# Antibody variants against 4-aminobutyrate aminotransferase

Target, 4-aminobutyrate aminotransferase from Gammaproteobacteria: MKDGLLAIAEKHPEIGDVRGLGAMIAIELFEDGDHNKPDAKLTAEIVARARDKGLILLSCGPYYNVLRILVPLTIEDAQIRQGLEIISQCFDEAKQ

Starting antibody Fv, numbered sequentially along each chain: VH: QVQLVQSGAEVKKPGSSVKVSCKASGYTFTNGVISWVRQAPGQGLEWIGGIYPNRDVVNYNAKFQGRVTITVDKSTTTAYMELSSLRSEDTAVYFCARAILPHKDDQEDVWGQGTTVTVSS VL: DIQMTQSPSSLSASVGDRVTITCKASQSVFDWLAWYQQKPGKAPKFLIYAASRRVSGVPDRFSGSGSGTDFTLTISSLQPEDFATYFCQQENETPSTFGQGTKLEIK

The two are predicted to dock like this:
Amino acid sequence: MKDGLLAIAEKHPEIGDVRGLGAMIAIELFEDGDHNKPDAKLTAEIVARARDKGLILLSCGPYYNVLRILVPLTIEDAQIRQGLEIISQCFDEAKQ
Amino acid sequence: QVQLVQSGAEVKKPGSSVKVSCKASGYTFTNGVISWVRQAPGQGLEWIGGIYPNRDVVNYNAKFQGRVTITVDKSTTTAYMELSSLRSEDTAVYFCARAILPHKDDQEDVWGQGTTVTVSS
Amino acid sequence: DIQMTQSPSSLSASVGDRVTITCKASQSVFDWLAWYQQKPGKAPKFLIYAASRRVSGVPDRFSGSGSGTDFTLTISSLQPEDFATYFCQQENETPSTFGQGTKLEIK
């Protein structure tokens, strides 16, 4: 999953950092890739769009600009691919 | 110099409302989240909510749902926290603080001086 | 809500002592944990964020460690100005929550 999110980040400069520690992965969102400009509005939009597509993401952080992705240890490869497709689609749609 | 300056102490009756102001200076107001925290006498800290002025994003502790409103006035660089339907257990010192940016080095810790709200019958 | 439990609730120590305060979360908060210092009649002071990163101006004797549910604040050699109450805080999810505090007193 982390490698798939890194690939998404290459297409979306608003993703400023992708972090992973085992089953815990987080994406930090920034305005124009500027780490001093957390993008809480985009974060909220991605959460809402993902929910509408059946993917539950959590927002967190002191600036409300972090998407938290919880990956169960038993997750199947097809479920990972589906989740990554939904996330990529949400970012593509938010650019509109 | 970066500062948060809060309005003065308030004595209120149960059932009334209080609105605490937090005037920011010395930094670009829209770049910082303002968080509100309270501390009852002899007790720990309790998070009330926060606002990110640049995005107009506001979050509340559900414990205060329906009773708290957090707003900003960008022209005066002032944040406000209004708590309604006051009860005696709302007696506390109310603080505003600017949240720390996780990736920025060399940033200052910035808190208001606190506003004492006393609710008594 | 995520509950944060600190240990001990209070302790007495002498200048020069090494002190360890622990904080336990009711569920994983990853590294979204902060530590605060508060002296009587004063606003809290931010010490540590992201479990282990010091805020600018915080002395090197303060260090934070841990991830997941178990976190530690260590003061390597107490100074007179370190006698205060210390709080941990999680920001992994809303509402953000604080530990009950640890009062550090002079022996």

All structures and binding effects are computed rather than measured, and may be mistaken.

Mutant 1. Heavy V33F+A99W enlarges two small residues that lie against target Y63 and hydrogen-bond to it through their backbones; heavy V33 also touches target Y64. The mutant is predicted to bind more weakly than the starting design, which remains the parent sequence. No reliable bound structure emerges, but the rings may crowd the space around target Y63.

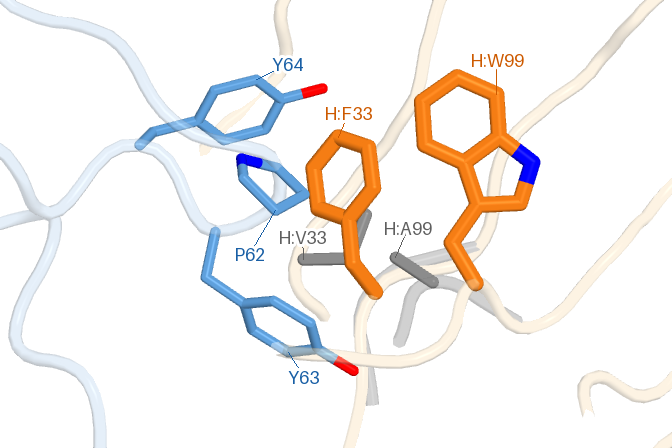
Heavy V33F+A99W overlaid on the parent pose near target P62, Y63 and Y64, with old side chains gray, new ones orange and target residues blue. Only one of the repeated predictions is pictured each time, with dashes for its possible hydrogen bonds; the description keeps to bonds found in a majority of the models.

Mutant 2. Heavy N59F+A99Y puts rings in place of residues touching target Y64 and Y63, respectively. Predicted binding is weaker, and the new contacts are uncertain. Both mutants with an aromatic residue at heavy 99 lose ground, which suggests limited room there, although neither isolates that substitution.

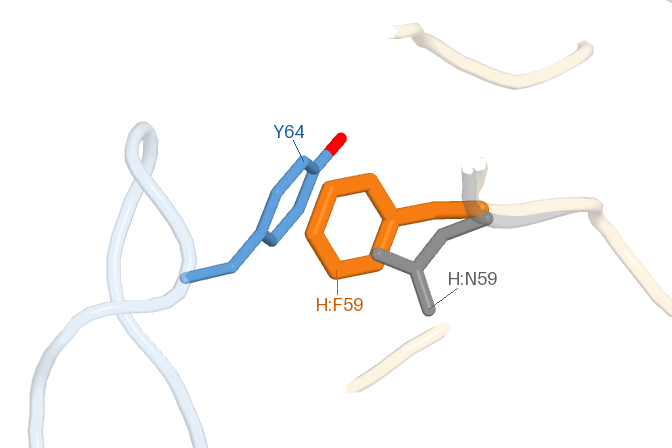
Heavy N59F overlaid on the parent pose beside target Y64.

Mutant 3. Heavy R98L + light E91Y replaces an arginine that grazes target Y63 and a glutamate that rests on target P62, its backbone hydrogen-bonded to that of target G61. The pair is predicted to bind more weakly. Without a dependable structure, the loss cannot be traced to either site.

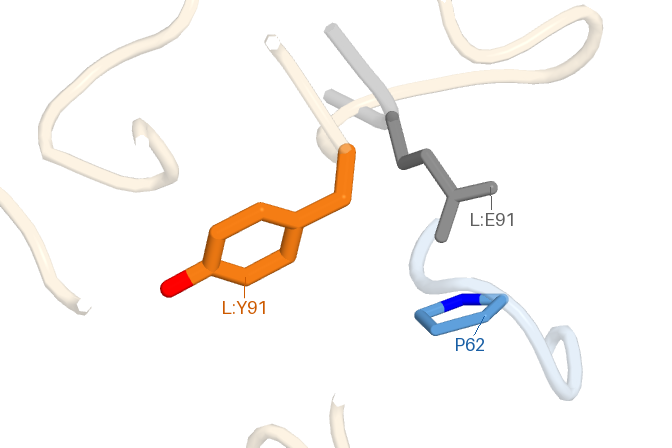
Light E91Y beside target P62.

Mutant 4. Heavy R98S + light F30Y shortens the same arginine and adds a hydroxyl to a ring lying against target M24 and R68. Weaker binding is again predicted, with the geometry unresolved. The arginine might support the CDR-H3 loop, or the hydroxyl might be costly to bury.

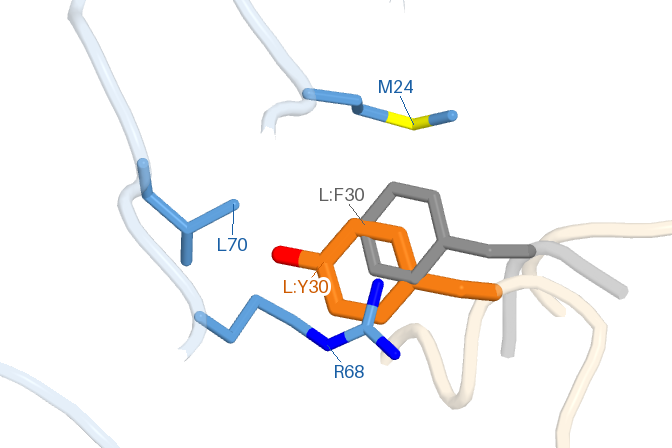
Light F30Y with target M24, R68 and L70.

Mutant 5. Light E91R reverses the charge beside target G61 and P62. This substitution alone is predicted to weaken binding. The arginine cannot be placed with confidence; since tyrosine here also accompanies a loss, the site may prefer an acidic or less bulky residue.

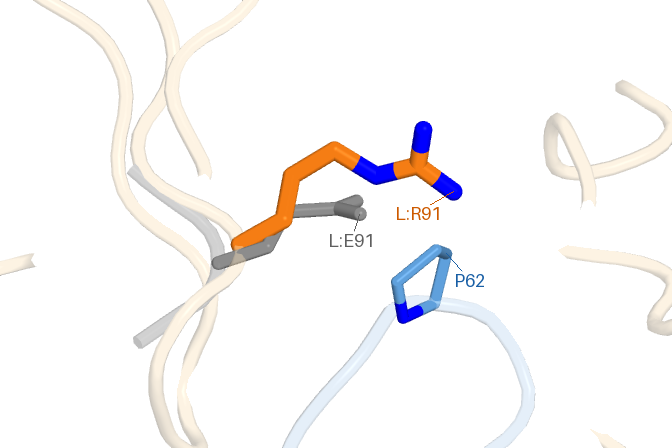
Light E91R overlaid on the parent pose beside target P62.

Mutant 6. Heavy R98L+L101T alters the arginine near target Y63 and a leucine that contacts target P38 and Y63. The mutant is predicted to bind more weakly and yields no trustworthy complex. Threonine probably covers those rings less well, though removal of heavy R98, shared with mutants 3 and 4, could also be responsible.

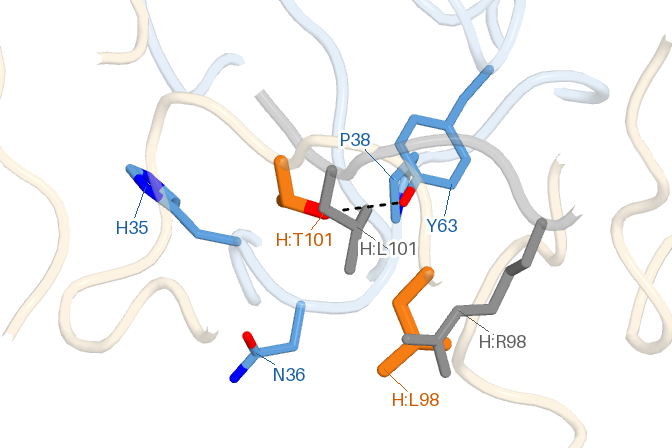
Heavy R98L+L101T with target H35, N36, P38 and Y63.

Mutant 7. Heavy N54K+R55F changes neighbors in CDR-H2. The asparagine scarcely reaches target E31, while the arginine forms salt bridges with target E31 and D39 and lies against target K41. The mutant is predicted to bind far more tightly and becomes the parent sequence. Heavy K54 takes over the salt bridge to target E31, and heavy F55 spreads across target E31, D39, A40 and K41. Elsewhere, the heavy G50 backbone hydrogen-bonds to target Y64, and light F30 reaches target G20. The pair plausibly preserves charge pairing while replacing a positive group next to target K41 with a broad packing surface.

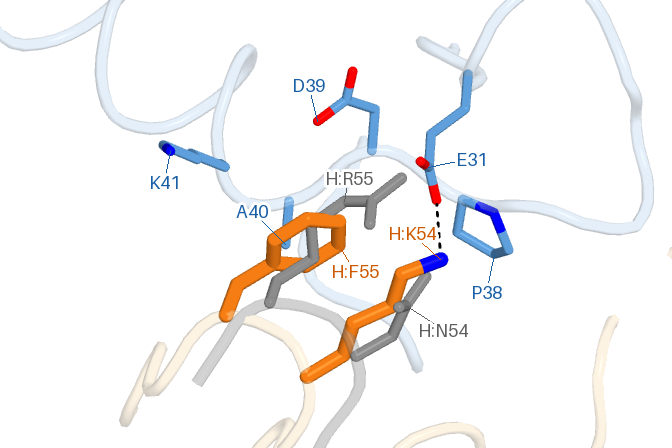
Heavy N54K+R55F with target E31, D39, A40 and K41.

Mutant 8. Heavy V33A+I51L trims the valine touching target Y63 and Y64 and reshapes an isoleucine at the edge of target Y64. Binding is predicted to be weaker than for the new parent. Heavy A33 retains its contacts with target Y63 but misses Y64. The hydrogen bonds from heavy Y52 to target P38 and light E91 to target G61 disappear, as does heavy P102 packing against target P62. The valine may help seat the surrounding loops.

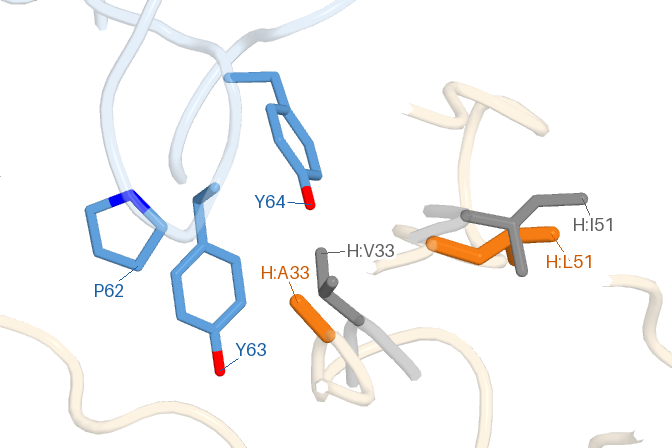
Heavy V33A+I51L with target P62, Y63 and Y64.

Mutant 9. Heavy Y52W+I100Y replaces a tyrosine that hydrogen-bonds to the target P38 backbone and contacts target P38, A40, Y63 and Y64, along with an isoleucine that brushes target P62 and Y63. Much weaker binding is predicted, with no credible bound arrangement. Tryptophan lacks the hydroxyl and may fit poorly, but added bulk at heavy 100 could contribute.

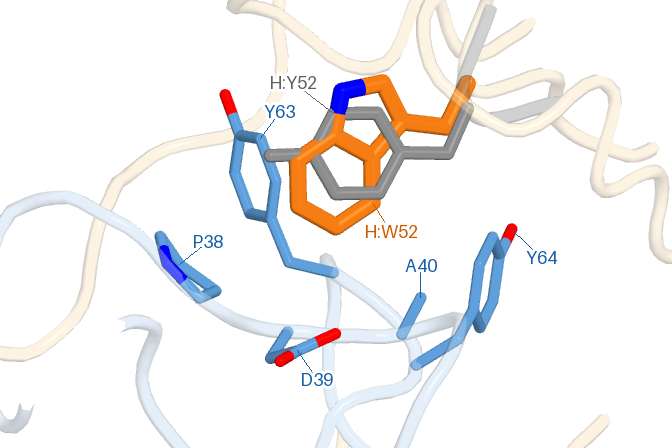
Heavy Y52W with target P38, A40, Y63 and Y64.

Mutant 10. Heavy Y52V + light W32H shrinks that same tyrosine and a tryptophan covering target R19, E28 and V66. The mutant is predicted to bind far more weakly. Its contacts cannot be assigned, but loss of aromatic surface from both chains is a likely cause.

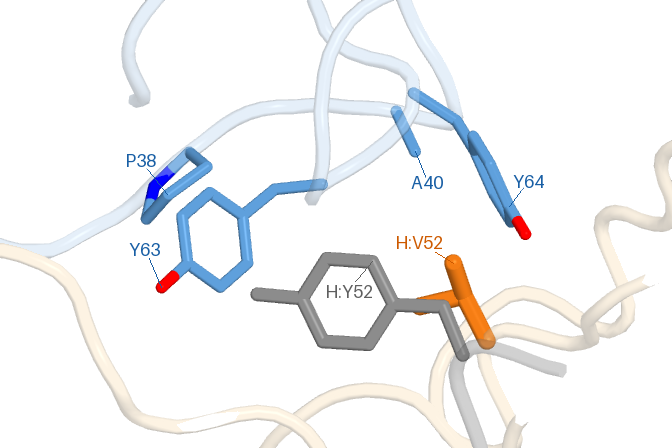
Heavy Y52V with target P38, A40, Y63 and Y64.

Mutant 11. Heavy G32Y+I100P changes two residues at the fringe of target Y63, the isoleucine also skimming target P62. The pair is predicted to bind more tightly and joins the parent sequence. Neither new residue makes much contact, but heavy P102 moves from target P62 to Y63, and heavy K104 meets target N36. The benefit is probably indirect, since replacing glycine and introducing proline both restrict a loop's backbone.

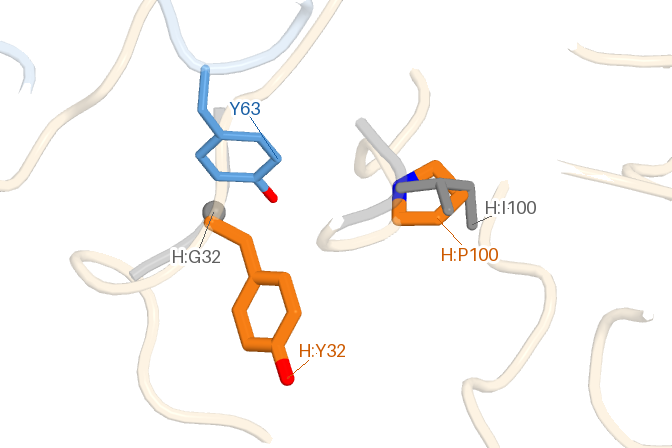
Heavy G32Y+I100P near target Y63.

Mutant 12. Heavy P100S + light F30R replaces the new proline, marginal to target Y63, and a ring now lying over target strand residues G20, L21, M24 and A26. Predicted binding weakens sharply. Light R30 keeps only target L21, and the antibody shifts: light W32 gains target G61, but heavy V33, V57 and P102 lose target Y64, A40 and Y63, respectively. A charge likely suits this nonpolar patch poorly, and serine may loosen the loop.

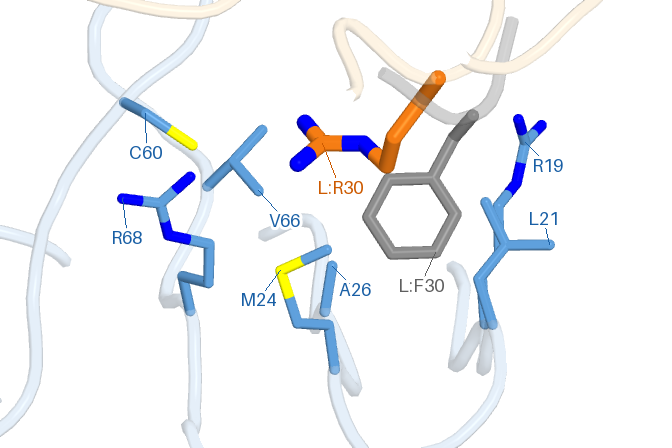
Light F30R with target R19, L21, M24, A26 and R68.

Mutant 13. Light N92W enlarges a CDR-L3 residue that only skirts target M24, C60, G61 and R68. It is predicted to bind more tightly and is carried into the parent sequence. The indole lies across target strand residues M24, A26, C60, V66 and R68, and the backbone hydrogen bond with target G61 passes from light E91 to light W92. Here the gain belongs to one substitution, probably because it buries a largely nonpolar surface that asparagine leaves uncovered.

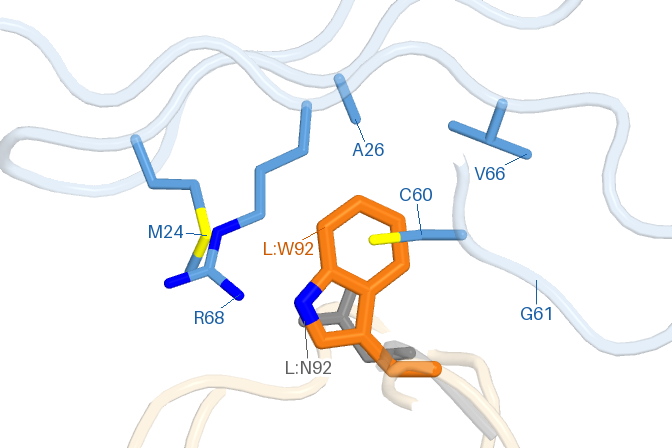
Light N92W with target M24, A26, C60, G61, V66 and R68.

Mutant 14. Heavy Y32D+L101F replaces a tyrosine in glancing contact with target Y63 and the leucine against target P38 and Y63. The mutant is predicted to bind more weakly. Heavy D32 gains a hydrogen bond to target Y63, and heavy F101 additionally reaches target F30 and N36. However, heavy P102 slips from target Y63 back to P62, and heavy H103 and K104 lose target H35 and N36, respectively. Disturbance along CDR-H3 may outweigh the local gains.

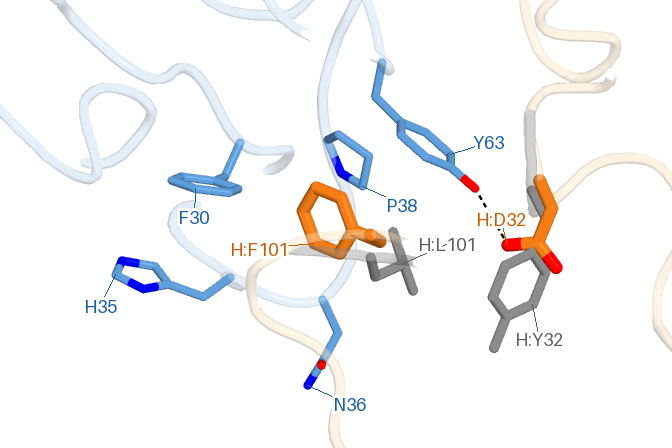
Heavy Y32D+L101F with target F30, H35, N36, P38 and Y63.

Mutant 15. Light W32Y+W92F reduces two tryptophans, the first touching target R19, A26, E28, P62 and V66, the second covering the strand patch around target M24. Predicted binding is about the same, and the parent sequence is retained. Light Y32 keeps target P62 and hydrogen-bonds to target E28. Light F92 preserves the backbone bond but gives up target A26 and V66, while light F30 loses target L21. The new hydrogen bond may offset the reduced packing.

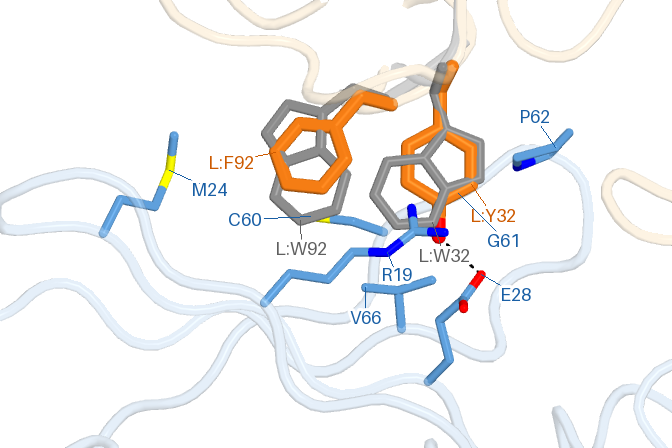
Light W32Y+W92F with target M24, E28, C60, G61, P62 and V66.

The best design combines heavy G32Y+N54K+R55F+I100P with light N92W. It is predicted to bind far more tightly than the start, with moderate confidence in the modelled interface.

Final sequence: VH: QVQLVQSGAEVKKPGSSVKVSCKASGYTFTNYVISWVRQAPGQGLEWIGGIYPKFDVVNYNAKFQGRVTITVDKSTTTAYMELSSLRSEDTAVYFCARAPLPHKDDQEDVWGQGTTVTVSS VL: DIQMTQSPSSLSASVGDRVTITCKASQSVFDWLAWYQQKPGKAPKFLIYAASRRVSGVPDRFSGSGSGTDFTLTISSLQPEDFATYFCQQEWETPSTFGQGTKLEIK

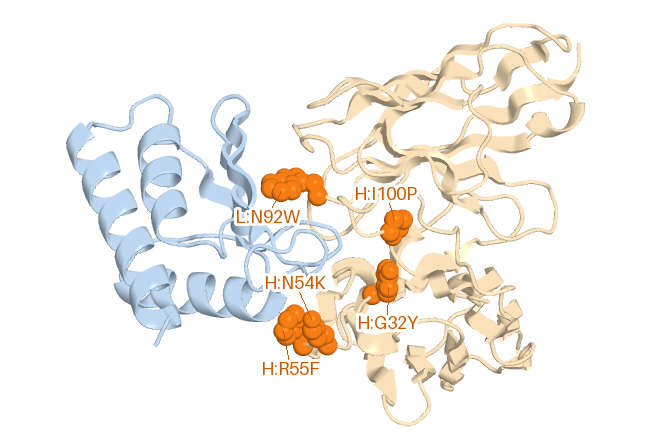
The final complex, with the target pale blue, the antibody pale orange and side chains that differ from the start as orange spheres.

The predictions favor a heavy chain that surrounds target Y63 and Y64 with compact residues at 33 and 99, tyrosine at 52 and leucine at 101. Beside these, they favor a positive charge at heavy 54 for target E31, paired with an aromatic ring at heavy 55 over target D39 to K41. Heavy Y32 and P100 together appear to help through loop shape.

On the target's strands, the predictions favor aromatic side chains at light 30, 32 and 92, with smaller rings tolerated jointly at the last two. They disfavor arginine at light 91. On the less certain evidence of paired substitutions, they also argue against large rings at heavy 33 or 99, trimming heavy V33, replacing heavy Y52 or R98, and placing a charge at light 30.